Our target was a peptidyl-prolyl cis-trans isomerase from Planctomycetota, possibly a single domain of it. Enzymes of this kind speed up rotation about the peptide bond preceding proline. Its binding site spanned strands, loops and a little helix, and our starting binder was a helical miniprotein of 73 residues.

Target sequence: MSYPHVQIETSHGPVTVELWDDVAPKHVENFLDLASSGFYDGLSFHRIIPGFVIQGGCPDGNGMGDGPRRLKAEFNDREHHPGVLSMARSADPDSASSQFFVCLTREHCRHLDNQYTGFGKVTEGMDVVEKIAATEVDPQSGQPLGEAPKMISAKVVETDE

Starting binder: SEEERARALRALARRARRRIRRAAERGEDVEGLVEEARRALRELGRGSKFWDIVPTRIAYVLIERSEVEEERR

Computed backbone of the complex, before any changes:
Amino acid sequence: MSYPHVQIETSHGPVTVELWDDVAPKHVENFLDLASSGFYDGLSFHRIIPGFVIQGGCPDGNGMGDGPRRLKAEFNDREHHPGVLSMARSADPDSASSQFFVCLTREHCRHLDNQYTGFGKVTEGMDVVEKIAATEVDPQSGQPLGEAPKMISAKVVETDE
Amino acid sequence: SEEERARALRALARRARRRIRRAAERGEDVEGLVEEARRALRELGRGSKFWDIVPTRIAYVLIERSEVEEERR
């Protein structure tokens, strides 16, 4: 049995992710629901920290918005390597909802291991993630100075084999 | 206040980065300074409602370490 895959069409090109429903089943279930229902359509990567992460999935585009559900932490042994998708949260580890981030480097994301729920990884389009990460930002906030990169759509896709 | 804590966390990270940079310029090992900074950031940020500020400040310290290591190649 293979992992679910989602193709995210972005303003900078397509990104395909696999979702680890064996180690983070509730986070994957939530992400699949938000993707297939169109919740992420038109949402931005509103916070970009070069060398660290790109973050999106906020319905308000400002980091303050949340999704319809709160998720309990599903911390696991998957390390935060480049391309790993992980859930944003407040200081409360059981506060994840819709916001997520994609890791850009291993060396600058190691401290997230076992403290954030990694739930998938990029399988195609890491070059697109890197283009998004190159967006000019306010160096203090990580907020894009111009129009923020966007998720146009997110669709569950079938994989061969 | 939470805003004062955020300002203090940013200042702590800036000071740590400067210390790392200066130590590297003197040819000194920086790993102790990196570890000291990580501990101090986590302690100062304990219980903060700004969910991402501590991991981001830690990332900036680690980026400084990476930059000085590349320059020393």

On the target, the strands supplied Arg47, Ile49, Phe52 and Gln55, and the helix supplied His111 and Leu112. The loops added Arg89, Ala91, Glu107, His108, Gln115, Tyr116 and Pro139, among others. The binder laid its third helix across this surface.

Every structure and binding effect here was computed, and none was measured. At each step, a script mutated the best design so far, which we'll call the incumbent.

## Step 1: Positions 52 and 56

We began in the binder's third helix, with isoleucine in place of Asp52 and aspartate in place of Thr56. The prediction was binding greatly weakened relative to the incumbent.

Both original residues had engaged the target's Arg47, the aspartate through a salt bridge and the threonine through a hydrogen bond. The variant could not be placed reliably. Moving the negative charge one turn along the helix apparently did not make up for disturbing that arrangement.

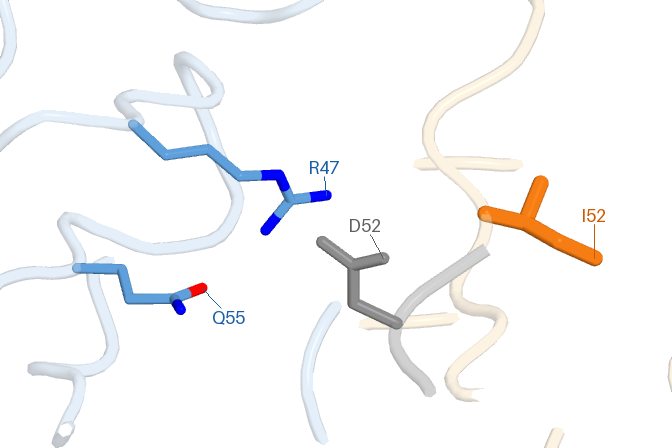
Isoleucine in place of Asp52, laid onto the earlier pose near the target's Arg47 and Gln55, with the old side chain gray, the new one orange and target residues blue. Dashes in these pictures mark polar contacts in a single prediction; the description keeps to bonds found in a majority of the models.

## Step 2: Positions 51 and 70

When leucine in place of Trp51 and arginine in place of Glu70 were modeled, both in the third helix, the complex was strongly destabilized.

The tryptophan had rested against the target's Ala88 and Arg89, while the glutamate had no lasting contact. No dependable pose emerged. Losing the broad indole ring was the likelier cause, although the charge reversal was never tested separately.

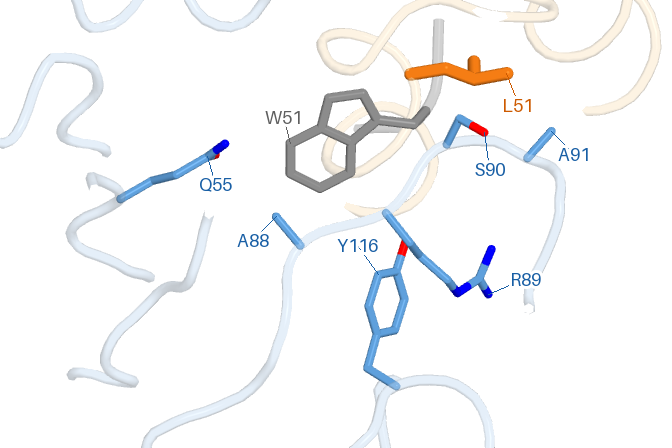
Leucine in place of Trp51, with the target's Ala88, Arg89, Ala91 and Tyr116.

## Step 3: Positions 38 and 57

Next came tyrosine in place of Arg38, in the second helix, and leucine in place of Arg57, in the third. Judged against the incumbent, this variant's predicted hold was much firmer, and both mutations were carried forward.

Position 38 only grazed the target's His111, before and after. Position 57 gave up a faint contact with the target's Gln140, and the binder's Ile63 gained packing against the target's Gly51. Such modest changes hardly explained so large a gain. Shedding positive charge may have helped at a site containing arginines, but neither mutation could be credited alone.

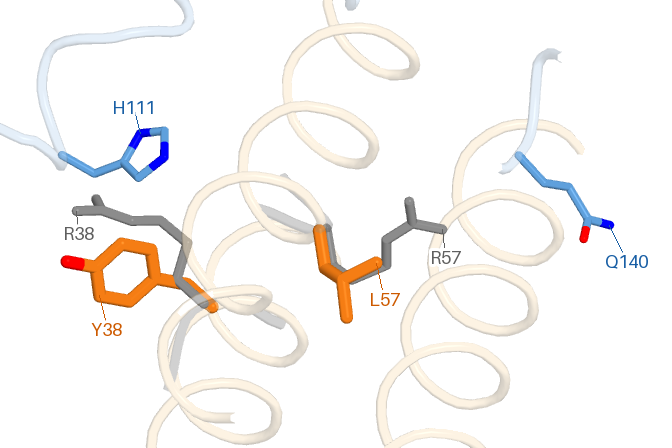
Tyrosine in place of Arg38 and leucine in place of Arg57, with the target's His111 and Gln140.

## Step 4: Positions 55 and 56

Tryptophan in place of Pro55 and arginine in place of Thr56, applied to the third helix, yielded a far looser predicted binder.

The proline had packed against the target's Leu112 and Tyr116, with a backbone hydrogen bond to His111. The threonine had hydrogen-bonded to the target's Arg47 and leaned on Ile49. The variant's placement was uncertain. Both replacements added considerable bulk, and the new arginine may also have repelled the target's Arg47.

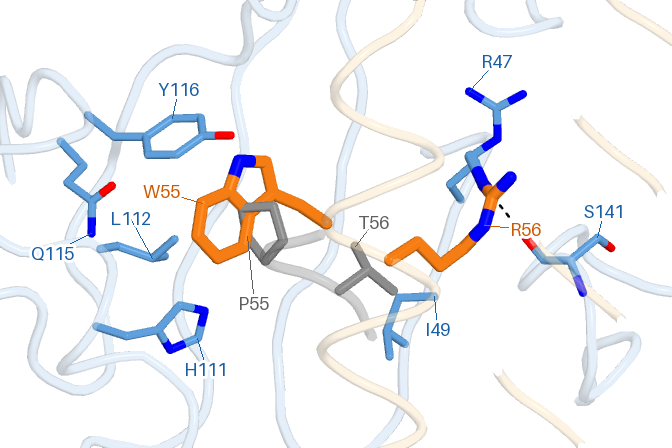
Tryptophan in place of Pro55 and arginine in place of Thr56, with the target's Arg47, Ile49, His111, Leu112 and Tyr116.

## Step 5: Positions 58 and 62

With histidine in place of Ile58 and isoleucine in place of Leu62, the design was expected to prove a far inferior binder.

The original residues sat a turn apart on the third helix, Ile58 against the target's His111 and Leu62 against its His108. The model found no convincing arrangement for the variant. One mutation added polarity and the other moved a branch toward the backbone, and either could have spoiled the fit against those rings.

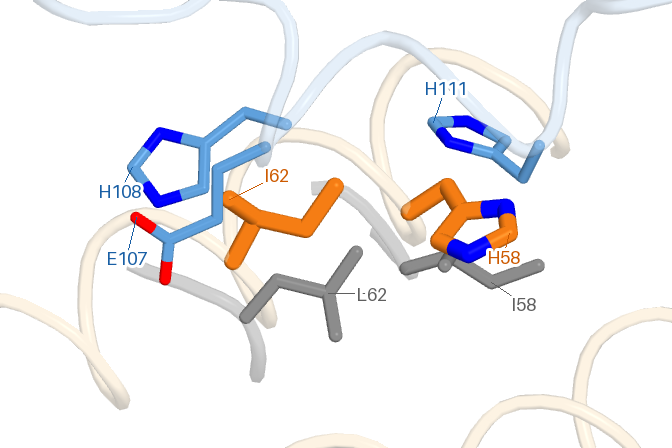
Isoleucine in place of Leu62 and histidine in place of Ile58, with the target's Glu107, His108 and His111.

## Step 6: Positions 49 and 56

For phenylalanine in place of Lys49, in a binder loop, and valine in place of Thr56, the computed verdict was weakened binding.

Position 49 merely brushed the target's Ala91 either way. Valine, shaped like threonine but lacking its hydroxyl, kept the packing on the target's Ile49 and reached Phe52, but lost the hydrogen bond to Arg47. The binder's Ile63 also left the target's Gly51. The extra hydrophobic contact seemingly did not repay those losses, though the loop mutation may have contributed.

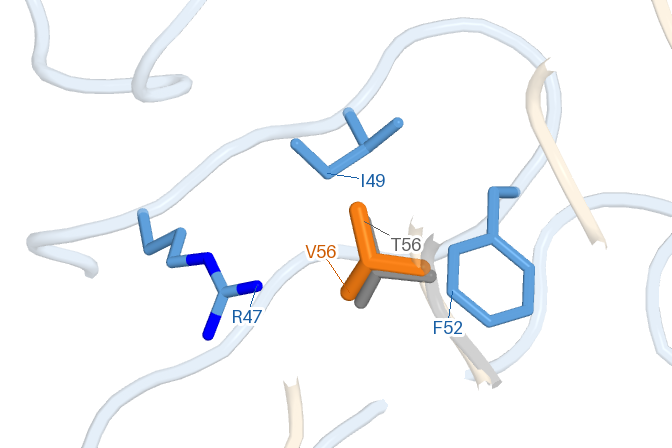
Valine in place of Thr56, with the target's Arg47, Ile49 and Phe52.

## Step 7: Position 48

When alanine in place of Ser48 was modeled in the same loop, the complex was destabilized.

Both residues made only glancing contact with the target's Ala91, and the binder's Ile63 again lost its packing on the target's Gly51. The local contacts offered no explanation. Serine can cap the start of a helix, so its hydroxyl may have served the binder's own structure.

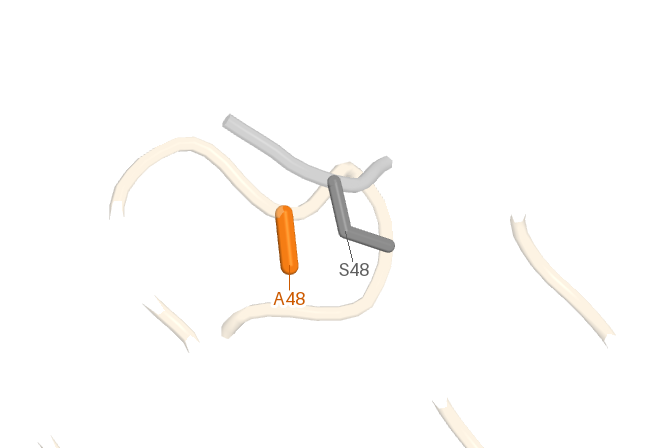
Alanine in place of Ser48, with no target residue close enough to be drawn.

## Step 8: Positions 38 and 59

We then had tryptophan in place of Tyr38 and lysine in place of Ala59. Against the incumbent, the modeled grip was much looser.

The tyrosine had been peripheral, just reaching the target's His111, whereas the alanine, in the third helix, had packed on the target's Phe52. No trustworthy pose remained. A long, charged chain seemed a poor substitute for a methyl group against an aromatic ring, though the tryptophan could not be cleared of blame.

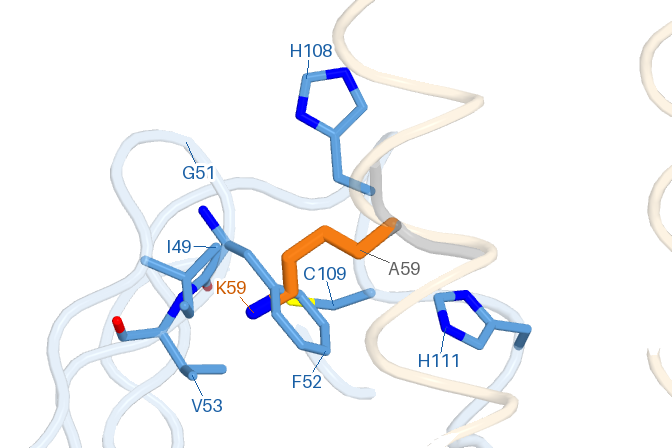
Lysine in place of Ala59, laid onto the earlier pose near the target's Ile49, Phe52, His108 and His111.

## Step 9: Positions 62 and 66

Glycine in place of Leu62 and phenylalanine in place of Ser66, late in the third helix, gave a binder predicted to be far weaker.

The leucine had covered the target's His108, and the serine had hydrogen-bonded to both that histidine and Glu107. The variant had no well-defined position on the target. Glycine offers no side chain and tends to loosen helices, while phenylalanine lacks the hydroxyl, so both changes were plausible culprits.

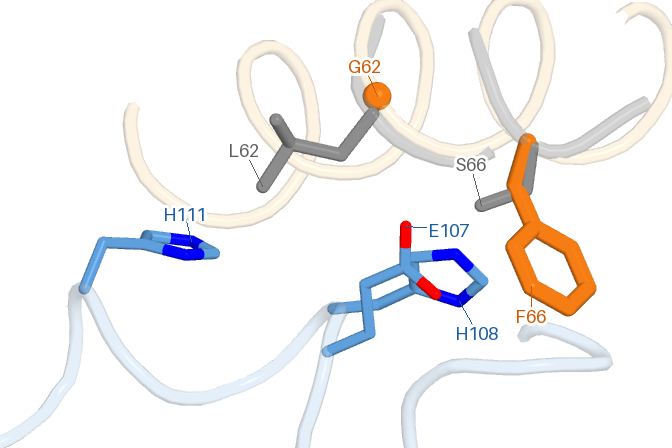
Phenylalanine in place of Ser66 and glycine in place of Leu62, laid onto the earlier pose near the target's Glu107, His108 and His111.

## Step 10: Positions 52 and 59

With asparagine in place of Asp52 and leucine in place of Ala59, the design was computed to be a much poorer binder.

In this incumbent's model, Asp52 only skimmed the target's Arg89, while Ala59 still sat on the target's Phe52. The variant could not be positioned with confidence. Since leucine and lysine had both accompanied large losses at position 59, limited room seemed plausible, but neutralizing the aspartate could also have mattered.

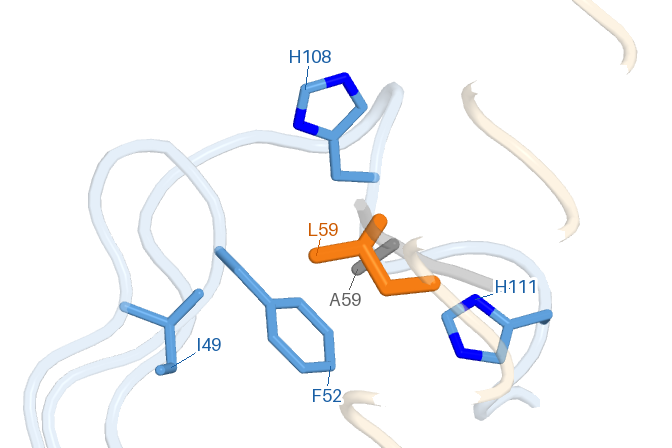
Leucine in place of Ala59, with the target's Ile49, Phe52, His108 and His111.

## Step 11: Positions 50 and 55

For aspartate in place of Phe50, in the loop, and glutamate in place of Pro55, the prediction was improved binding. This variant became the incumbent.

Position 50 made no sustained target contact in either form. The glutamate gave up proline's packing on the target's Leu112, but hydrogen-bonded to His111 and Tyr116 and still packed on the latter.

Elsewhere, the binder's Trp51 gained a hydrogen bond to the target's Tyr116, its Asp52 gained one to Gln55, and its Tyr60 settled against Pro139. Packing was lost between Trp51 and the target's Arg89, and between Ile63 and the target's Gly51. The richer polar network was a reasonable explanation, although the two mutations were never separated.

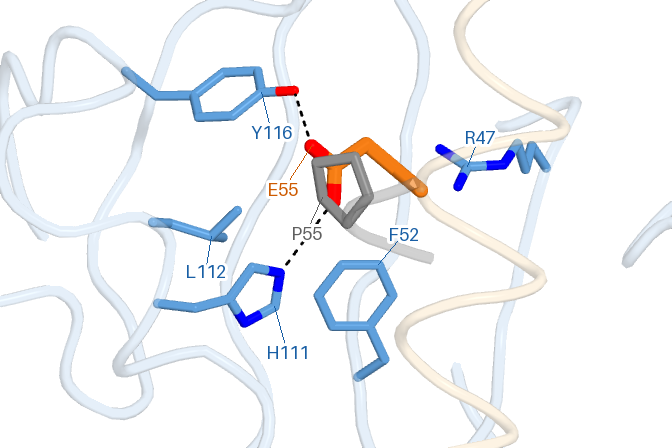
Glutamate in place of Pro55, with the target's Arg47, Phe52, His111, Leu112 and Tyr116.

## Step 12: Positions 62 and 66

When alanine in place of Leu62 and lysine in place of Ser66 were modeled, the complex was severely destabilized.

The leucine had by now packed on both His108 and His111 of the target, and the serine had hydrogen-bonded to His108. No reliable pose survived. Alanine favors helices but was probably too short to span those rings, and lysine brought no evident rescue despite the target's nearby Glu107.

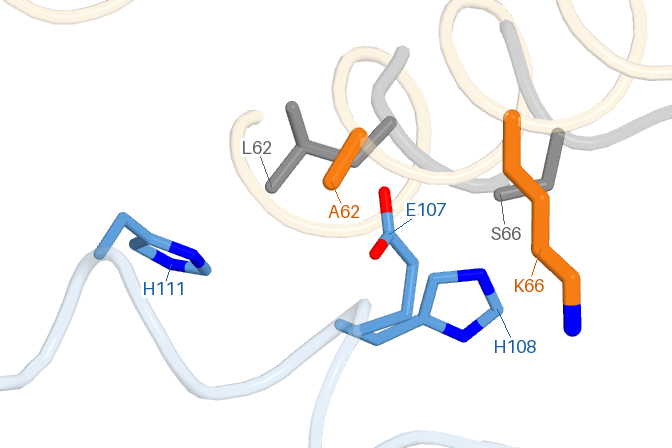
Lysine in place of Ser66 and alanine in place of Leu62, with the target's Glu107, His108 and His111.

## Step 13: Positions 52 and 62

With valine in place of Asp52 and tyrosine in place of Leu62, the predicted hold was far looser than the incumbent's.

The aspartate had engaged the target's Arg47 through packing, a salt bridge and a backbone hydrogen bond, and had also hydrogen-bonded to Gln55. The leucine had bridged the target's two histidines. The variant's binding mode was unresolved. Valine could not supply the charge, and tyrosine may have been too bulky.

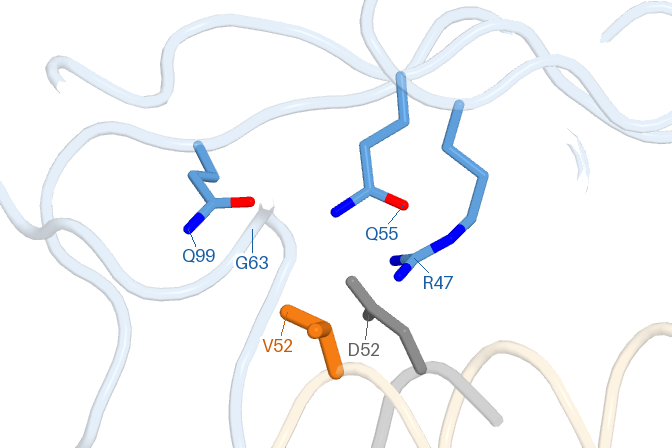
Valine in place of Asp52, with the target's Arg47, Gln55, Gly63 and Gln99.

## Step 14: Positions 42 and 60

Glutamate in place of Arg42, in the second helix, and histidine in place of Tyr60, in the third, yielded a looser binder in the model.

Position 42 stayed at the fringe of the target's Gln115. Histidine preserved tyrosine's hydrogen bond to the backbone of the target's Pro139, but lost the packing against Ile49 and Pro139. That suggested the larger ring mattered in its own right, with the charge reversal as a possible second cause.

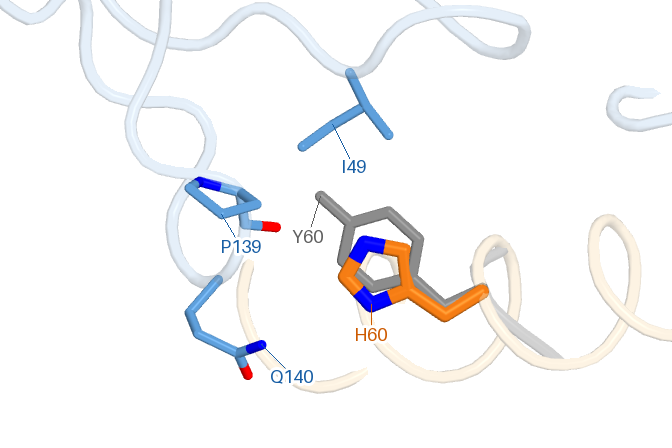
Histidine in place of Tyr60, with the target's Ile49, Pro139 and Gln140.

## Step 15: Position 52

With isoleucine in place of Asp52 as the only mutation, the design was predicted to be a far inferior binder.

The contacts with the target's Arg47 and Gln55 disappeared, the isoleucine packed on the target's Phe101 instead, and the binder shifted. Here the loss could be assigned to one position. Every variant lacking this aspartate had fared much worse, consistent with its carboxylate helping to anchor the helix.

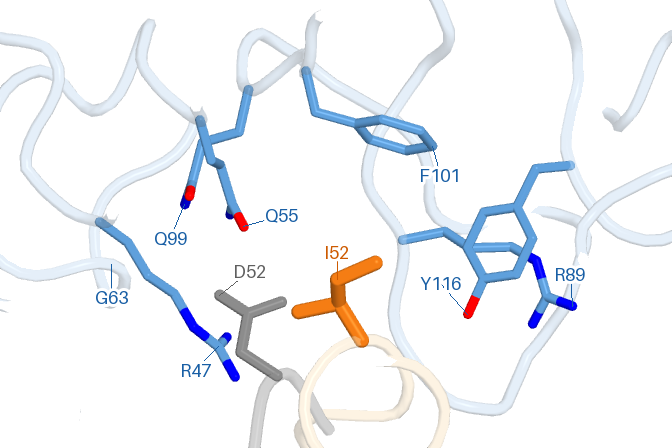
Isoleucine in place of Asp52, with the target's Arg47, Gln55, Arg89 and Phe101.

## Step 16: Position 42

For lysine in place of Arg42, the computed verdict was improved binding, and the mutation was kept.

Where arginine had scarcely reached the target's Gln115, lysine formed a hydrogen bond to it. Lysine also came near the target's Arg89, an unfavorable pairing of like charges. The new bond apparently outweighed that cost, perhaps because the slimmer side chain could position itself better.

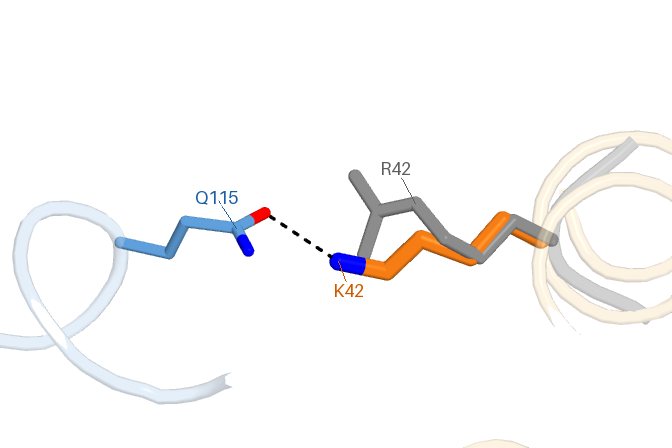
Lysine in place of Arg42, with the target's Gln115.

## Step 17: Position 63

When threonine in place of Ile63 was modeled in the third helix, the complex was greatly destabilized.

The isoleucine had packed against the target's His108, and without it no credible pose was found. Threonine is similarly branched but smaller and more polar, so the hydrophobic surface probably mattered here.

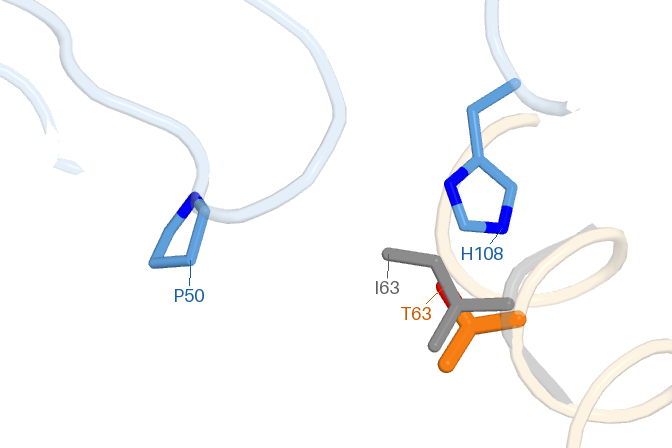
Threonine in place of Ile63, with the target's Pro50 and His108.

## The resulting design

The best design was the one from step 16. It carried Tyr38, Lys42, Asp50, Glu55 and Leu57 as its mutations, and it was predicted to bind far better than the start, with a confidently modeled interface.

Final binder: SEEERARALRALARRARRRIRRAAERGEDVEGLVEEAYRALKELGRGSKDWDIVETLIAYVLIERSEVEEERR

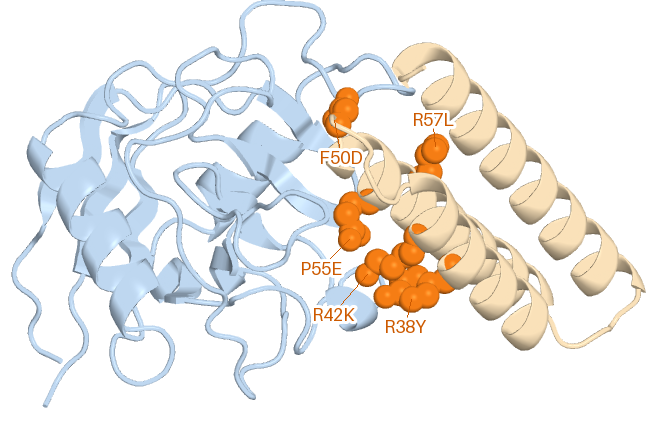
The final complex, with the target pale blue, the binder pale orange and the side chains that differ from the start as orange spheres.

So what did this target want? The predictions favored a third helix with an aspartate at 52 for the target's Arg47 and Gln55, and a hydrophobic isoleucine at 63 against the target's His108. Single mutations supported both, as they did lysine at 42 for the target's Gln115 and serine at 48 in the loop.

The remaining evidence came from paired mutations and was less certain. It favored large aromatics at binder positions 51 and 60, facing the target's Ala91 and Pro139 regions respectively. It favored glutamate at 55 for the target's His111 and Tyr116, threonine at 56 for Arg47, and a small alanine at 59 over Phe52. The target's histidines were best served by the binder's Ile58 and Leu62, with Ser66 bonding to His108 and Glu107. The binder's Tyr38 ultimately packed on the target's His111 and hydrogen-bonded to Gln115.

The predictions argued against removing the charge at 52, enlarging 56, 59 or 66, shrinking the rings at 51 and 60, and reshaping or adding polarity to the hydrophobic patch formed by 58, 62 and 63.